The binder covers a patch of a bacterial methylated-DNA--protein-cysteine methyltransferase, a DNA repair protein, where a loop near the N-terminus lies beside two helices. The starting design is a 70-residue minibinder that meets this surface with its second and third helices. The structures and outcomes here are all computational predictions, computed rather than measured in any experiment.

Target sequence: MPTETTILISKQFQTPLCPMIAATTDRGICLLEMGSPERQDREHAELESAFDCLMTPGNHPLLDQLEAELMAYFTGDLQSFTVPLDTPATEWQRQVWNALSTIPYGQTVSYGQLAQQLDNPGGSRAVGLANGKNRVSIVIPCHRVIAADGTLHGYGGGLDRKRWLLDHEQLHSGAGLFTQ

Starting binder: MTKEEKIKELLEEYKEGLEEIANDPSKSNKELGELYNKIQVKAVEIDPDDVESQREIMLREAEVKKKRAQ

## Mutant 1: both helices

Y36R/Q40R/R55N/K66R ranks lower than the start and has no reliable docked pose. On binder helix 2, Y36 grazed target F74 and W164, and Q40 lay against P16. On helix 3, R55 paired with target D167 and K66 touched L177. Asparagine cannot keep that salt bridge, but the blame cannot be assigned to one substitution.

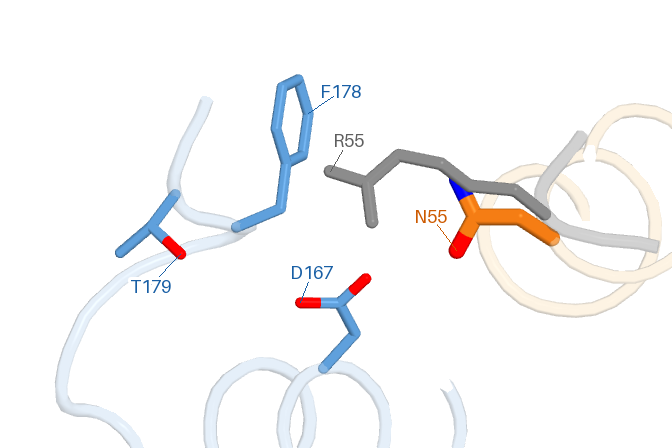
R55N, overlaid on the earlier pose near D167, F178 and T179, with the old side chain gray, the new one orange and target residues blue. These views use one predicted model apiece and draw its polar contacts as dashes; the text counts only contacts that most of the models share.

## Mutant 2: the helix faces

N37Q/Q40R/M58T/E61M is also expected to hurt, and its placement is uncertain. Binder N37 and Q40 rested on target P16, E61 hydrogen-bonded to H172, and M58 lay across W164, D167, H168 and L171. Threonine is probably too short to cover that patch, though it is not tested alone.

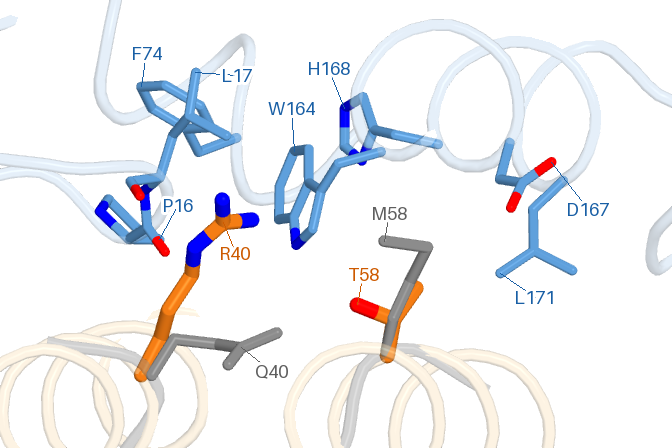
M58T and Q40R, overlaid on the earlier pose near target P16, W164, H168 and L171.

## Mutant 3: position 66

K66G leaves the ranking about where it was. Near the end of binder helix 3, the lysine touched target L177, while glycine makes no lasting contact. That contact appears dispensable, and the start remains the current lead.

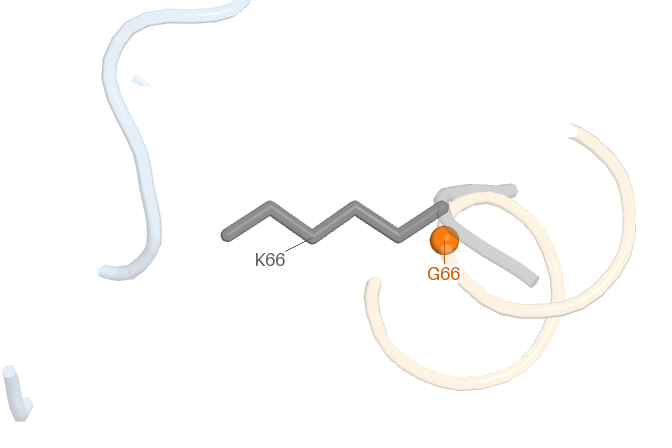
K66G, with the old binder overlaid on the new pose and no target residue close enough to draw.

## Mutant 4: position 59

L59F makes no real difference to the modelled interaction. The helix 3 leucine touched target L171 and F178, and the larger ring keeps only L171. Binder K65 also trades its salt bridge to D77 for packing against H172.

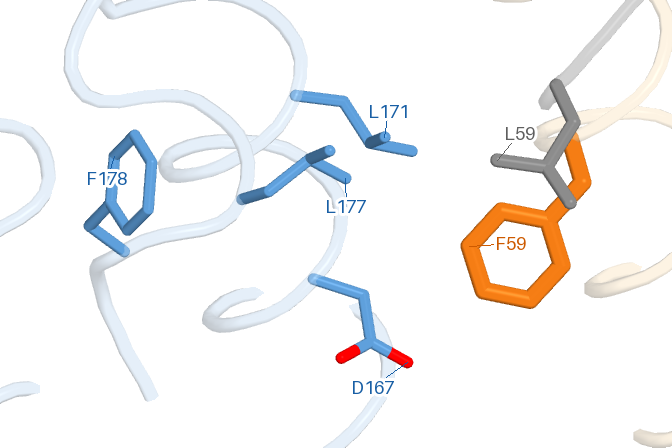
L59F beside target D167, L171, L177 and F178.

## Mutant 5: position 65

With K65Y, the design is expected to be a weaker binder. Late in helix 3, the lysine hydrogen-bonded to the backbone of target T75 and paired with D77. A neutral, rigid ring is a poor substitute for that flexible cation, which may be why no dependable pose emerges.

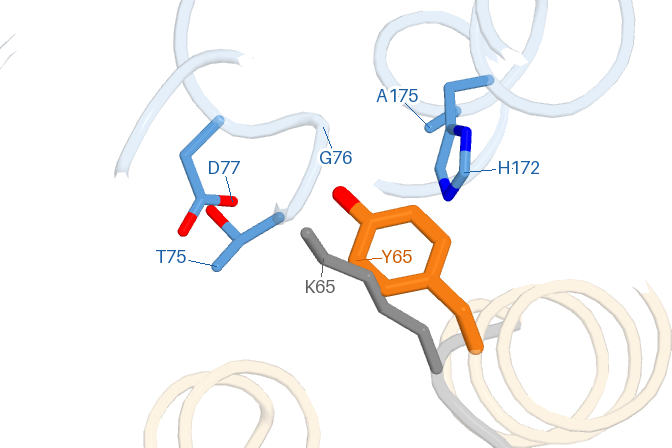
K65Y near target T75, G76, D77 and H172.

## Mutant 6: position 59 again

L59H ranks level with the current lead. Like phenylalanine, histidine keeps target L171 and gives up F178, while elsewhere binder D49 gains a salt bridge to R161. Position 59 seems to tolerate both polar and nonpolar rings.

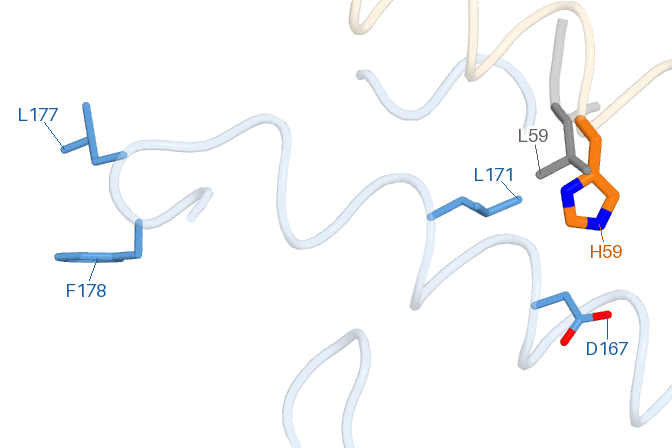
L59H beside target D167, L171, L177 and F178.

## Mutant 7: position 44

The modelled interaction gets weaker with V44A, and the binder no longer docks convincingly. This helix 2 valine sat against target L17. Trimming it to a methyl group probably leaves a hydrophobic gap against the loop.

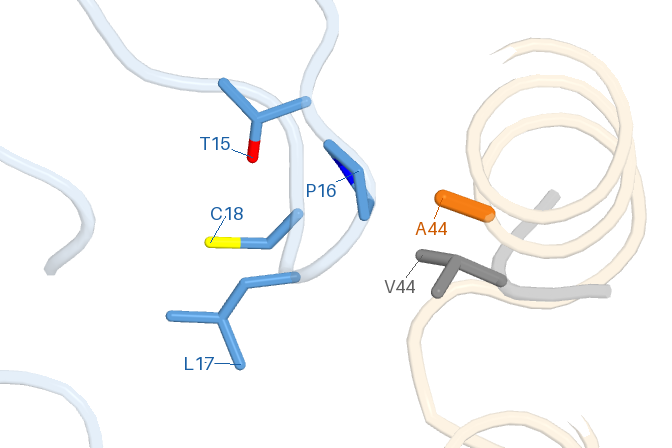
V44A facing target T15, P16, L17 and C18.

## Mutant 8: position 66 again

K66I ranks lower, with no trustworthy pose. Since glycine was tolerated, losing the lysine's contact with target L177 is an unlikely cause. A branched side chain may fit poorly at this helix end, but the contacts do not settle it.

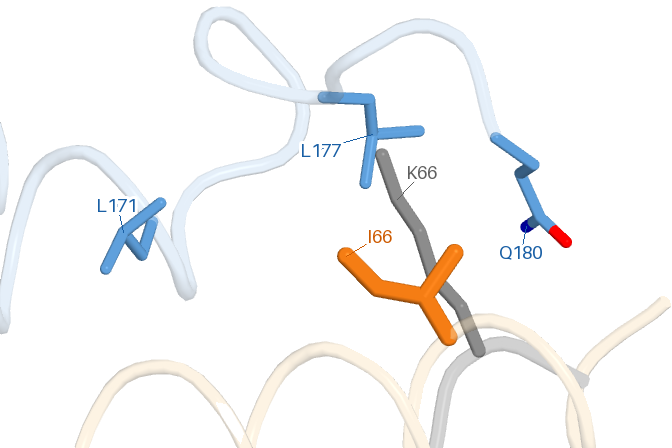
K66I near target L171, L177 and Q180.

## Mutant 9: position 61

E61F is expected to help greatly and becomes the current lead. The helix 3 glutamate hydrogen-bonded to target H172, whereas phenylalanine packs against both H172 and T75. The ring bridges the two target helices, and burying its nonpolar surface plausibly outweighs the lost hydrogen bond.

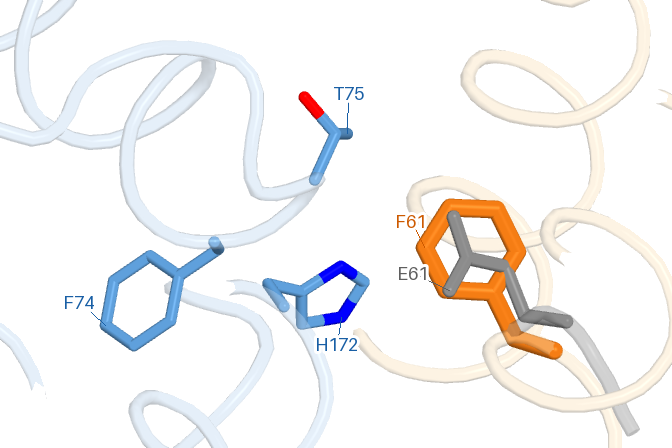
E61F among target F74, T75 and H172.

## Mutant 10: position 51

Adding V51I makes the modelled interaction stronger, and it is carried forward. Both side chains lie against target D160 from the start of binder helix 3. The extra carbon may fill the space better, but no new partner explains the gain.

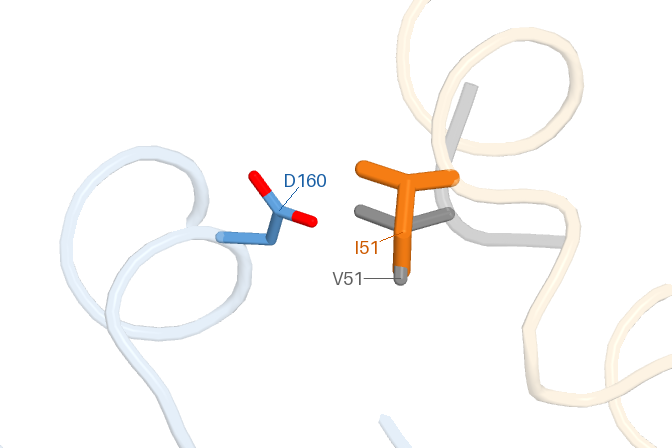
V51I against target D160.

## Mutant 11: position 37

N37Y ranks higher and joins the current lead. The helix 2 asparagine touched target P16 and, in this background, hydrogen-bonded to the M71 backbone. Tyrosine packs against P16, M71 and F74 and hydrogen-bonds to the Q14 backbone, so a larger, more hydrophobic residue seems to suit this recess. Binder K65 also gains a hydrogen bond to the G76 backbone.

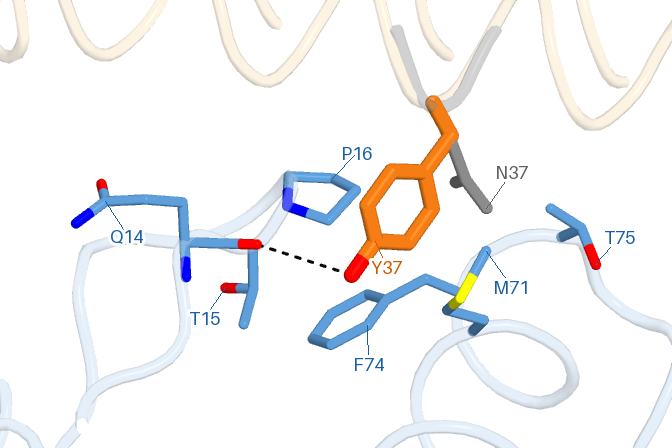
N37Y among target Q14, P16, M71 and F74.

## Mutant 12: position 36

Y36F is expected to hurt and is not kept. The helix 2 tyrosine only brushed target P16, F74 and W164, while phenylalanine settles against P16 and W164. Closer packing thus brings no benefit, and the contacts do not reveal what the hydroxyl contributes.

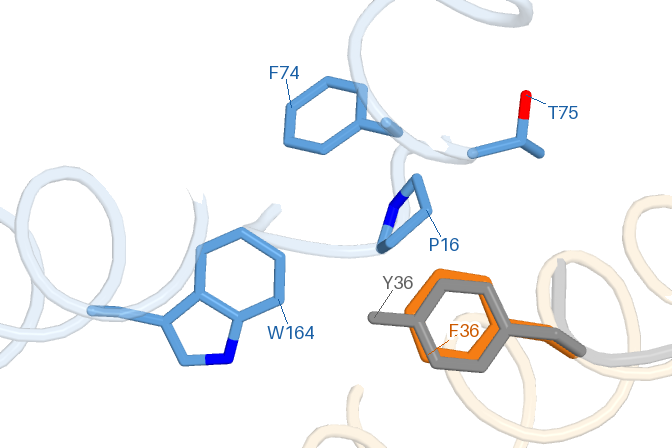
Y36F near target P16, F74, T75 and W164.

## Mutant 13: back to position 65

The modelled interaction gets much weaker with K65N. Lysine reached the target's T75 and G76 backbone and the D77 carboxylate, while asparagine merely skims T75 and H172. It appears to lack both the reach and the charge for this site.

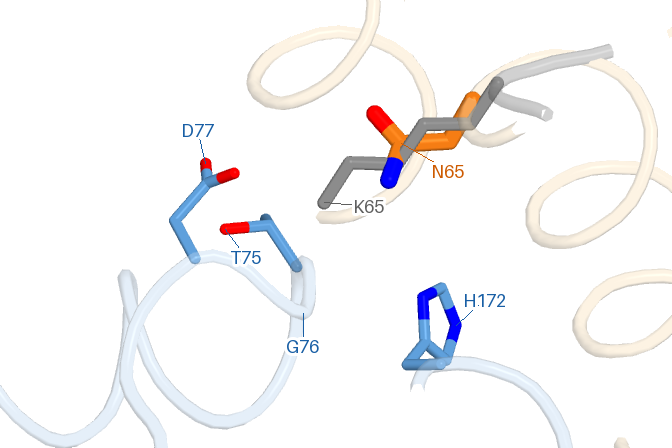
K65N near target T75, G76, D77 and H172.

## Mutant 14: around the interface

G33I/Q54L/L59F/K66E ranks far lower than the current lead. On binder helix 2, I33 presses on target T75, which glycine hardly reached. On helix 3, L54 makes a backbone hydrogen bond to W164, F59 adds D167, and the formerly unengaged position 66 meets G176, L177 and F178. Meanwhile binder Y37 loses F74, V41 loses T15 and K65 loses G76. The new contacts may come at the expense of better ones, though no single cause is isolated.

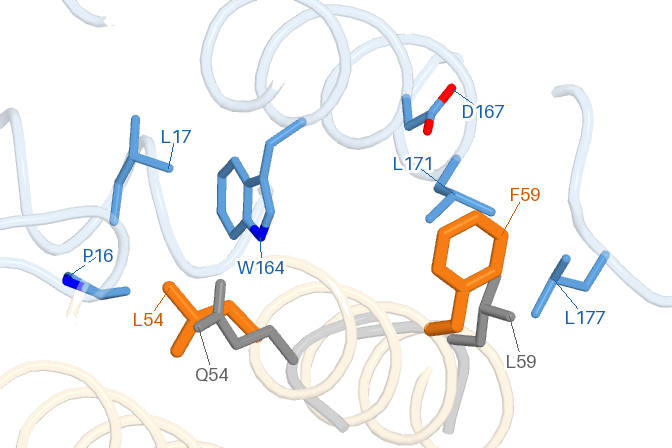
L59F and Q54L near target W164, D167, L171 and L177.

## Mutant 15: helix 2 and position 62

Y37L/Q40A/E45K/A62V is expected to be a stronger binder, and all four substitutions enter the current lead. Binder L37 keeps target P16 and M71, exchanging F74 and the Q14 hydrogen bond for T75. A40 still touches P16, and K45 rests on Q14, which glutamate only grazed. On helix 3, V62 adds H172 to alanine's contact with L171.

Binder Y36 and V44 also close onto P16, and V44 onto P19, although V41 loses P16 and M58 loses D167 and L171. Smaller residues at 37 and 40 may let helix 2 sit more snugly, but the credit belongs to the set.

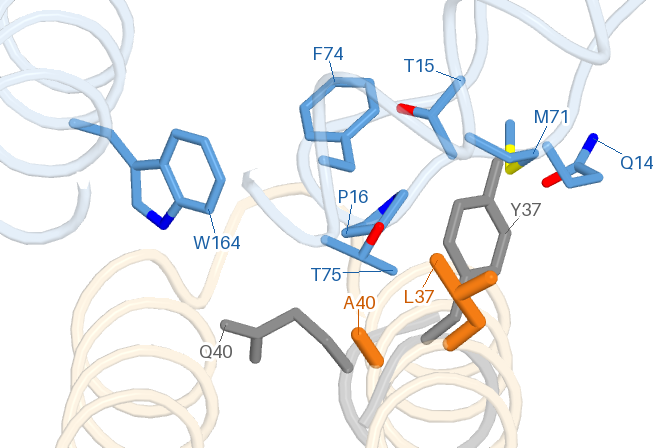
Y37L and Q40A near target Q14, P16, M71 and T75.

## Mutant 16: the side chain at 65

K65Q is expected to hurt badly. Glutamine keeps the hydrogen bond to the target's T75 backbone and adds one to H172, but cannot form a salt bridge with D77. With tyrosine and asparagine, this suggests that the positive charge matters, although mutant 4 lost that bridge without penalty while retaining lysine.

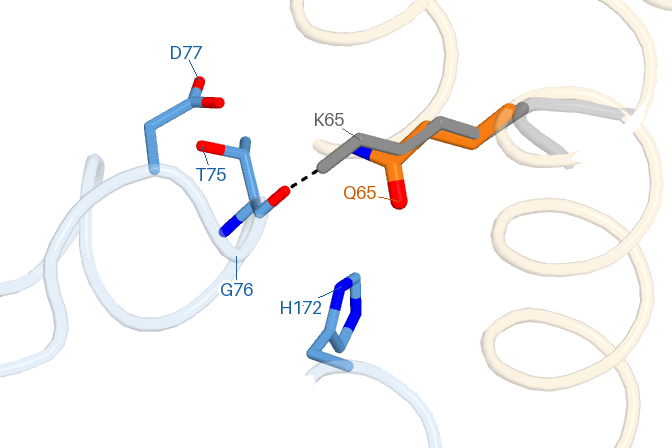
K65Q near target T75, G76, D77 and H172.

## Mutant 17: helix 2 with positions 61 and 65

G33P/Y36R/F61M/K65R ranks far lower and yields no credible pose. Proline may distort binder helix 2 near target T75, R36 replaces a ring on P16, and M61 replaces the ring between T75 and H172. R65 keeps the charge that paired with D77, but cannot be judged in this company.

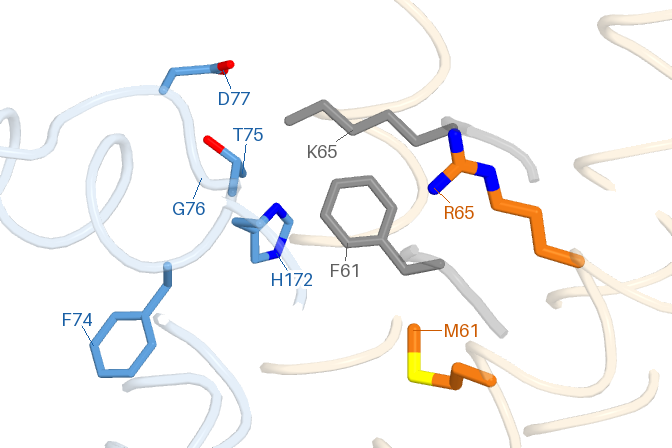
K65R and F61M, overlaid on the earlier pose near target T75, D77 and H172.

## What the target wants

The best design is mutant 15, which differs from the start by N37L/Q40A/E45K/V51I/E61F/A62V. It ranks far higher than the start, and its interface is predicted with confidence.

Final binder: MTKEEKIKELLEEYKEGLEEIANDPSKSNKELGELYLKIAVKAVKIDPDDIESQREIMLRFVEVKKKRAQ

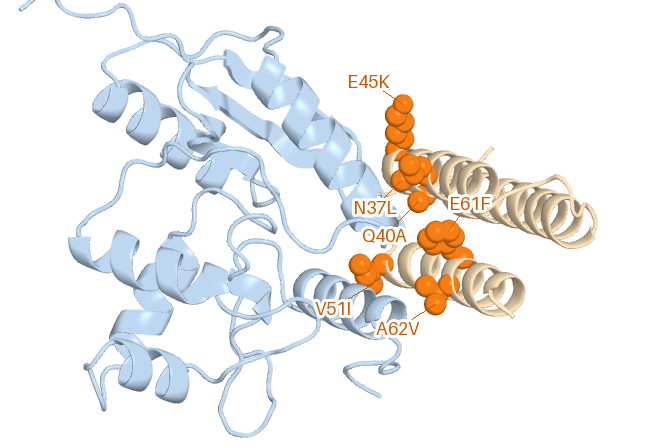
The final complex, with the target pale blue, the binder pale orange and side chains that differ from the start as orange spheres.

On binder helix 2, the predictions favor a largely nonpolar face against target Q14 to P19. That means tyrosine at 36, valine rather than alanine at 44, and a sizeable hydrophobic residue at 37 reaching P16 and M71. L37, A40 and K45 are supported only together with V62.

On helix 3, they favor isoleucine at 51 against target D160 and W164, phenylalanine at 61 between T75 and H172, and lysine at 65 beside the T75 backbone and D77. Binder R55 pairs with D167 and M58 covers W164 and H168, though neither is varied alone. Position 59 accepts rings without benefit, and 66 tolerates glycine.

The models argue against neutral replacements for K65, alanine at 44, phenylalanine at 36 and isoleucine at 66. Arginine at 36 or 40 appears only in combinations that rank lower, so it is suspect but not individually tested.